# Designing an antibody Fv against SpoAB

The target is stage III sporulation protein SpoAB from Dorea, possibly a single domain of it: MIKAIGAVMVILAGSGWGMLQAAKIEECYRQMRYLRKLIFRIRSEIRYSRRVLPEAFLSVGSEAQEPYKMWLLSLYERLENRQGTSLAGIWEEETRTHLPVIGIPQDMLESLIRLGGELGTIDIEMQVRTLDLYLEQMEQKMEDMRTEQKEKIRLYQCIGVTGGVFLAIILL

The starting Fv, numbered sequentially along each chain, is: VH: EVQLVESGGGLVQPKGSLKLSCAASGFTFSDKYMNWVRQAPGKGLEWVARIRTKSFNYVTYYADSVKDRFTISRDDSQSMLYLQMNNLKTEDTAMYYCVRDPFLYWGQGTSVTVSS VL: DIQMTQSPASLSASVGETVTITCRASGNIYGVLAWFQQKQGKSPQLLVYNANKLIDGVPSRFSGSGSGTQYSLKINSLQPEDFGSYYCQHETLTSVTFGGGTKLEIK

Predicted complex (target, then binder):
């Protein structure tokens, strides 16, 4: 009786760990989807209303969820107050301050940071083109992540259950 | 200022072919993605195709309903957008609009009728 | 692939009334939605982008709202020039989807 209860508890714990790891992967993908859509909305503000970048950040940031809201509103405030003399510097500092918590892949975060260096010296048409290039990178990364996500979720679930069963057998 | 003028529409028999043209002016054509959107008589809007700029290697995208039958292309030196329509069906009967990215600038449309 | 379902398909209203047209996406589109107006015999005209942002020159009696999968276009105090067809639209870099349309007839 006690050994059977313990074995069941070990198996449930292993399965729970696998589900938690799967949930972390799913959250990363959700953050990538949200970020992609935010950038698309910034793109739309520039394309449709011909807004300059600070105004686009204010418009989109006002409706965004945290931490993206503070990221975009801080960008707006610093660009309007001319704190730090370059868009690239302000963008890098604010992005590194506010966005690591969202948990997207490091290569995508670094690509996002480099984006700011290209935005600050170009006209509206080049700004849209720069955003489109990043959106293309995001689309490809998300497609790759979708494939890896399925494989990783199945793997973590298998490891959790198999590991739990194996440990339960040993403890009997 | 921005003008999009479609031409090349007309009456065509099923399984026939037709090539639509769109003359663009008033903007730098080579910097803009271009689209075709169609509207069957009395029906809603249906996006048909998109072609990107040289920076994206002129990549094309199509609605499933026209894939493998229609080909979108562009000539940046002449500021022209094209839609080659092959193996036409009666359900392809529509007004075809040339649309510049963003979707603020639409042409007046050219009518295509596919009828025996 | 996101599909857009628009309702109602047809709507009759009197001048001065307020109407609401709805659009439902098959998945979350995070406010990447536009509204178009098409008057009889004319090309479509953009009214709203990013779900709730009016294009310059569009009367303030038009307003867009919504989030997630549910979006609405509201027209306050209908005018005779507002009759026509209305379409919602979602776009990505690789595809564009329109709703089925709503024909607004003014009595």

All structures and effects on binding described here are computational predictions, not measurements.

## The CDR-H1, H2, L1 and L2 contacts

The first variant has phenylalanine in place of VH Tyr33, leucine in place of VH Phe56, leucine in place of VL Asn50 and asparagine in place of VL Lys53. Predicted binding is much weaker, and no reliable pose emerges. In the parent sequence, Tyr33 hydrogen-bonds to target Asp132, and Phe56 rests against Asp132 and Leu133. Asn50 bonds to the backbone of target Arg41, while Lys53 reaches target Ser59 and Glu63. Removing a hydroxyl, an amide and a charge together may cost too many polar anchors.

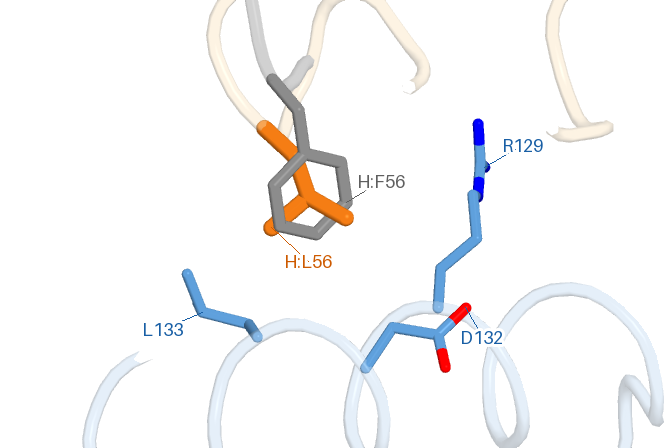
Leucine in place of VH Phe56 near target Arg129, Asp132 and Leu133, with the old side chain gray, the new one orange and the target blue. Here and below, any dashes link polar atoms that lie close in one sampled model; a bond that most other predictions lack is treated as absent in the text.

Aspartate in place of VH Thr53, with asparagine in place of VL Tyr30, is predicted to strengthen binding. Thr53 has no lasting contact, whereas Asp53 forms a salt bridge with target Arg129. Asn30 keeps the tyrosine's packing on target Tyr34 and Lys37 and adds a backbone hydrogen bond with Arg41. The new charge pair is a plausible reason, though either change could contribute. Both enter the parent sequence.

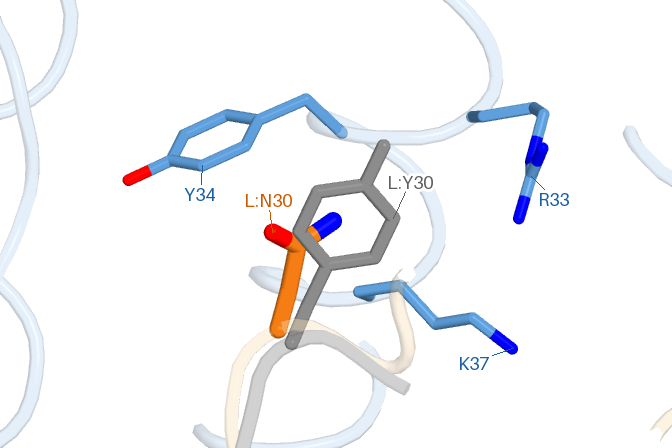
Asparagine in place of VL Tyr30, with target Arg33, Tyr34 and Lys37.

With arginine in place of VH Tyr33 and glutamine in place of VL Asn50, predicted binding is far weaker. The model cannot place this variant with confidence. Arginine could in principle pair with target Asp132, but it gives up the ring that packs there, and the longer glutamine may overshoot the backbone of target Arg41.

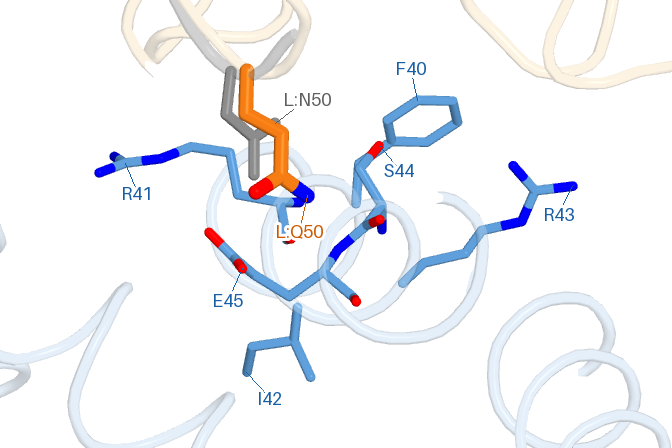
Glutamine in place of VL Asn50, laid onto the parent pose beside target residues Phe40 to Glu45.

The next variant, with glutamate in place of VH Asp53, phenylalanine in place of VL Tyr49 and aspartate in place of VL Ile55, is predicted to weaken binding greatly. Glu53 only grazes target Arg129. Lacking a hydroxyl, the framework residue Phe49 loses the hydrogen bonds to target Glu45 and Ser49, although it still packs on Tyr48 and Ser49. Asp55 abandons isoleucine's contact with target Tyr48, whose ring probably prefers a nonpolar neighbor. The VH contacts also shift: Tyr33 moves from target Asp132 to Arg43, and Arg52 from target Glu136 to Asp132.

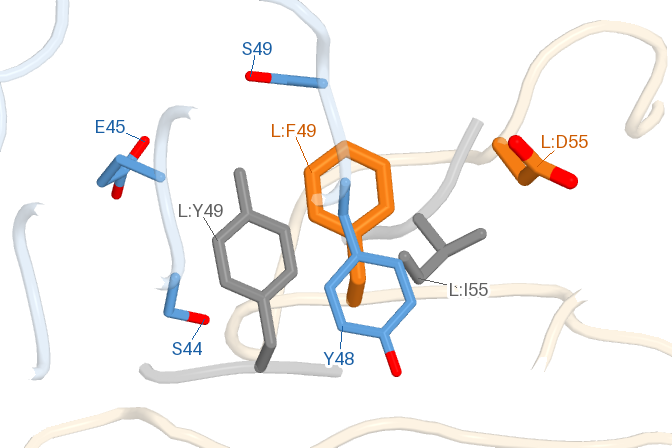
Phenylalanine in place of VL Tyr49 and aspartate in place of VL Ile55, with target Ser44, Glu45, Tyr48 and Ser49.

## The CDR3 loops and the target's basic helix

Arginine in place of VH Tyr33, tyrosines in place of VH Asp101 and Pro102, and serine in place of VL Asn30 give much weaker predicted binding. No dependable pose remains. In the parent, Asp101 pairs with target Arg43 and Arg47, and Pro102 fits against Arg47 and Tyr48. Two large rings remove that charge and may crowd the site, but the loss of Tyr33 or Asn30 could matter too.

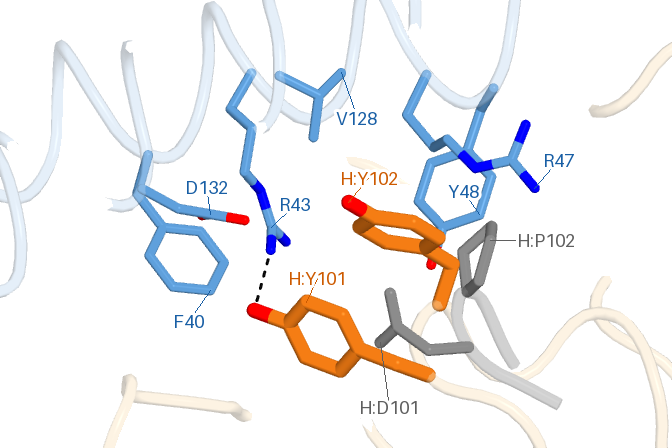
Tyrosines in place of VH Asp101 and Pro102, near target Arg43, Arg47 and Tyr48.

Serine in place of VL Val32, together with aspartate in place of VL Glu91, is predicted to weaken binding sharply. Again the pose is unresolved. Val32 sits against target Lys37, Phe40 and Arg41, while Glu91 touches Phe40 and pairs with Arg47. A small polar serine and a shorter acid may leave Phe40 poorly covered.

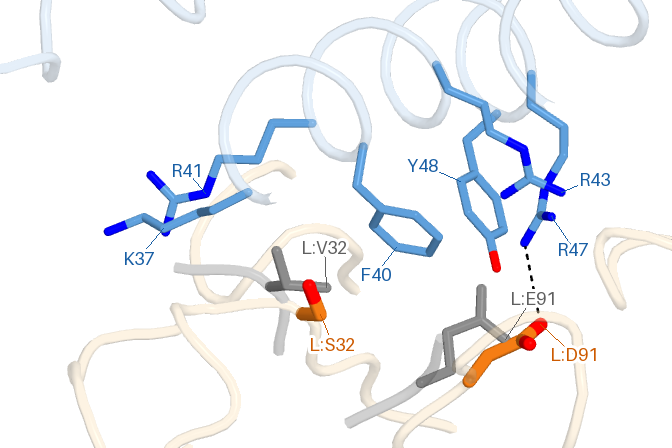
Serine in place of VL Val32 and aspartate in place of VL Glu91, near target Lys37, Phe40, Arg41 and Arg47.

Predicted binding is stronger with asparagine in place of VH Leu104, aspartate in place of VL Asn30 and glutamate in place of VL Val32. Asp30 gains a salt bridge with target Arg33. Glu32 gains one with Arg36 and still packs on Phe40, as its methylene groups allow. Matching this basic helix with acids seems to outweigh several losses: Asn104 leaves target Tyr48, VH Asp101 releases Arg43, and VL Asn50 loses its bond to Arg41. All three changes are carried forward.

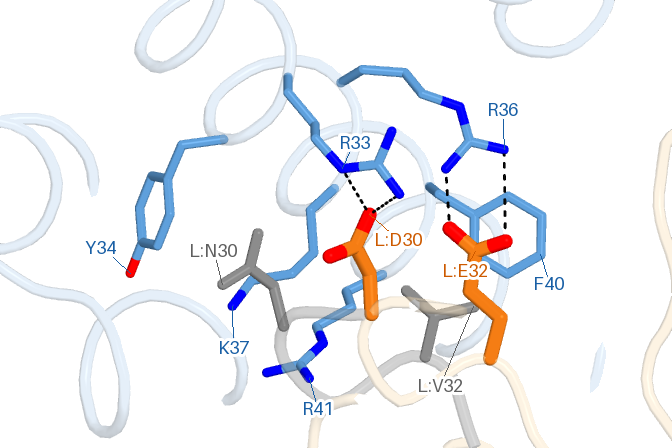
Aspartate in place of VL Asn30 and glutamate in place of VL Val32, near target Arg33, Arg36, Lys37 and Phe40.

A variant with histidine in place of VH Lys32, phenylalanine in place of VH Pro102 and leucine in place of VL Glu32 has far weaker predicted binding. Phe102 spreads over target Arg43, Arg47, Tyr48 and Val128. However, the mostly neutral His32 loses the salt bridge to target Glu125, and Leu32 keeps Phe40 but cannot pair with Arg36. VH Tyr33 also leaves target Asp132. Extra packing apparently does not make up for these losses.

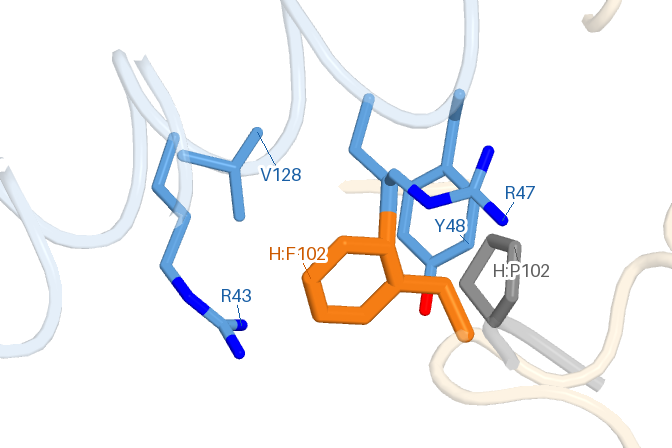
Phenylalanine in place of VH Pro102, with target Arg43, Arg47, Tyr48 and Val128.

## Around target Arg129 and Arg47

In VH, lysine in place of Ser30, glutamate in place of Asp53, valine in place of Phe56 and serine in place of Asp101 are together predicted to weaken binding. Lys30 makes no lasting contact where serine had only a marginal one, and this time Glu53 keeps the bridge to target Arg129. The likelier costs are Val56, which no longer reaches target Arg129 and Leu133, and Ser101, which has no charge to offer Arg47.

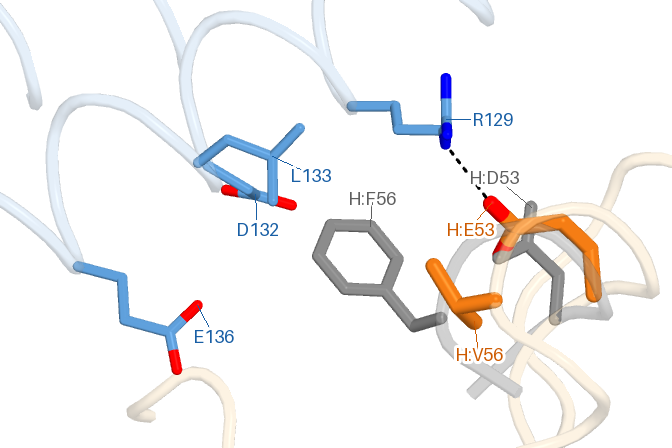
Valine in place of VH Phe56 and glutamate in place of VH Asp53, near target Arg129, Asp132, Leu133 and Glu136.

Predicted binding is much weaker with tyrosine in place of VH Phe56 and isoleucine in place of VL Glu91. Tyr56 retains the packing on target Arg129 and Leu133 and adds hydrogen bonding to the backbone there. Ile91, though, loses the salt bridge with target Arg47 and merely brushes Tyr48, while VH Arg50 comes close to the like-charged target Arg43. Removing an acid from this positive cluster is the more probable cause.

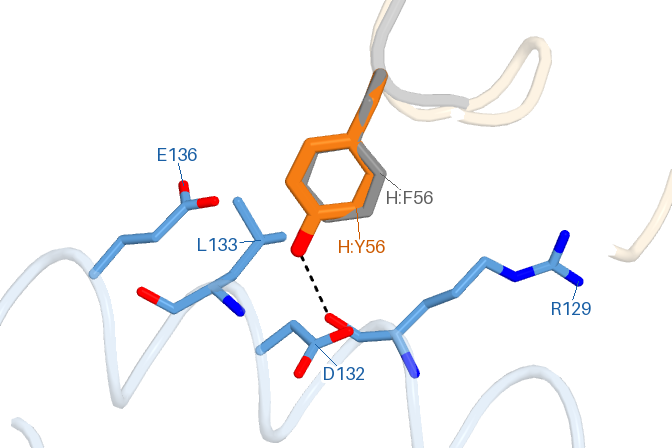
Tyrosine in place of VH Phe56, with target Arg129, Asp132, Leu133 and Glu136.

Leucine in place of VH Phe56, aspartate in place of VL Glu91, and serines in place of VL Asn52 and Val96 are predicted to strengthen binding. Leu56 preserves the packing on target Arg129 and Leu133, and Asp91 preserves the bridge to Arg47. Neither serine holds a target contact. Elsewhere, VH Asp31 and Ser55 settle against target Glu125 and Met126, and VH Arg50 is no longer close to target Arg47. The edited residues' own contacts do not explain the gain, so it may be indirect. This becomes the parent sequence, showing that Leu56 and Asp91, both seen in weaker variants, are acceptable in this setting.

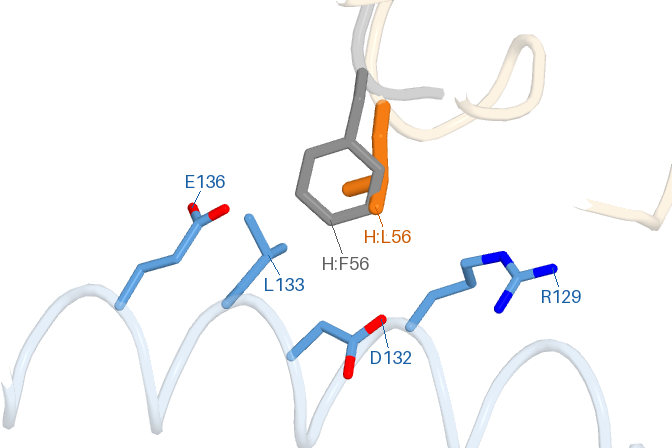
Leucine in place of VH Phe56, with target Arg129, Asp132, Leu133 and Glu136.

## The target's acidic residues

A VH variant with glycine in place of Asp31, phenylalanine in place of Tyr33, leucine in place of Arg52 and serine in place of Asp101 is predicted to weaken binding severely. It has no trustworthy pose. The changes remove side-chain packing on target Glu125, the hydroxyl that bonds to Asp132, and the charges that pair with Glu136 and Arg47. Their separate costs cannot be told apart.

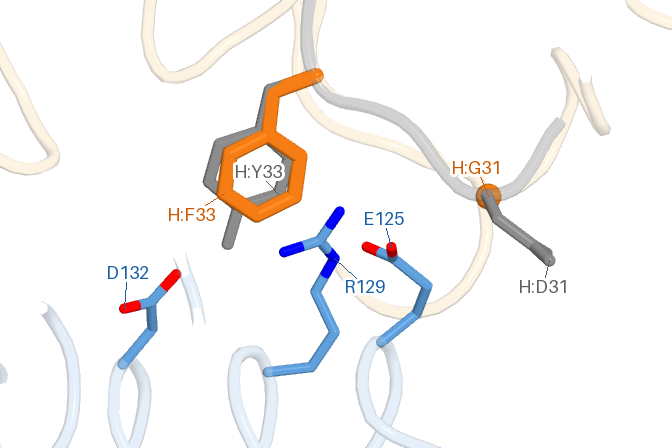
Phenylalanine in place of VH Tyr33 and glycine in place of VH Asp31, laid onto the parent pose near target Glu125, Arg129 and Asp132.

With glutamate in place of VH Asp53 and tyrosine in place of VL Lys53, predicted binding is weaker. The glutamate hardly reaches target Arg129, and the tyrosine trades a salt bridge with target Glu63 for a hydrogen bond. VH Tyr33 and Arg52 again swap partners, to target Arg43 and Asp132, suggesting that the pose has slipped.

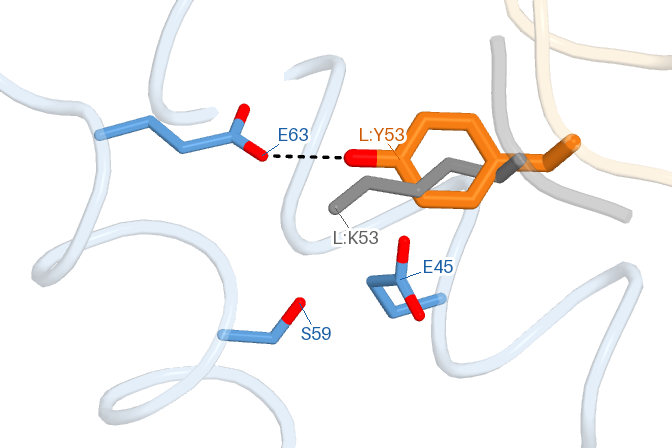
Tyrosine in place of VL Lys53, with target Glu45, Ser59 and Glu63.

Serine in place of VH Lys32, glutamine in place of VL Asn28 and lysine in place of VL Leu93 leave predicted binding far weaker. Ser32 loses target Glu125, and Gln28 loses the backbone hydrogen bond with target Arg33. Lys93 pairs with target Glu136 but gives up leucine's packing on Asp132, Leu135 and Glu136. VH Arg52 loses its own bridge to Glu136, so the lysine may simply be competing for the same partner.

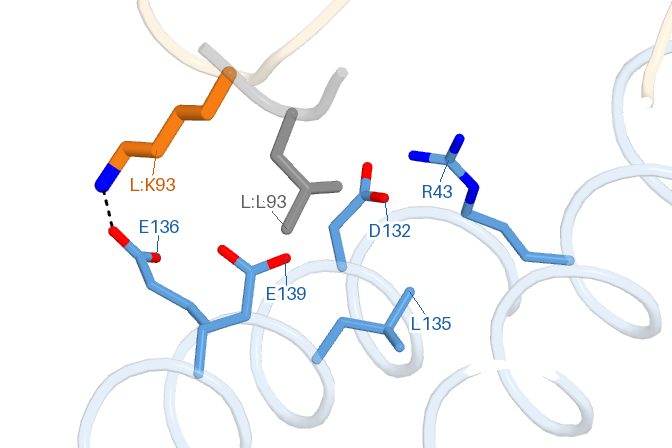
Lysine in place of VL Leu93, near target Asp132, Leu135, Glu136 and Glu139.

## The interface as a whole

The best design carries Asp53, Leu56 and Asn104 in VH, and Asp30, Glu32, Ser52, Asp91 and Ser96 in VL. Its interface is modelled with confidence, and its predicted binding is far stronger than that of the starting Fv.

Its sequence is: VH: EVQLVESGGGLVQPKGSLKLSCAASGFTFSDKYMNWVRQAPGKGLEWVARIRDKSLNYVTYYADSVKDRFTISRDDSQSMLYLQMNNLKTEDTAMYYCVRDPFNYWGQGTSVTVSS VL: DIQMTQSPASLSASVGETVTITCRASGNIDGELAWFQQKQGKSPQLLVYNASKLIDGVPSRFSGSGSGTQYSLKINSLQPEDFGSYYCQHDTLTSSTFGGGTKLEIK

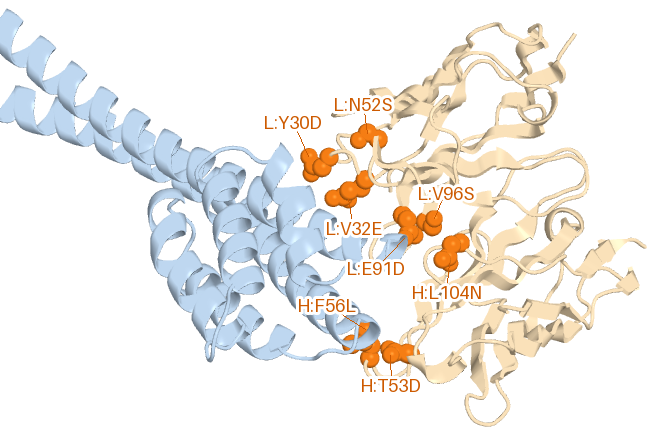
The final complex, with the target pale blue, the binder pale orange and the side chains that differ from the start as orange spheres.

Every variant combines changes, so single-position preferences are inferences. The predictions chiefly favor acids facing the target's arginines: VL Asp30 for Arg33, VL Glu32 for Arg36, VH Asp101 and an acid at VL 91 for Arg47, and VH Asp53 for Arg129. They also favor keeping VH Lys32, VH Arg52 and VL Lys53 opposite target Glu125, Glu136 and Glu63.

Two tyrosines appear worth preserving for both ring and hydroxyl: VH Tyr33 at target Asp132, and VL Tyr49 along target Ser44 to Ser49. Nonpolar side chains suit the spaces between, with VH Pro102 and VL Ile55 on target Tyr48, VH Leu56 on Leu133, and VL Leu93 on Leu135.

The predictions disfavor variants that replace VH Tyr33, lengthen VH Asp53, shrink VH 56 to valine or put a charge on those nonpolar contacts. Above all, they disfavor giving up an established salt bridge, even when new packing appears elsewhere.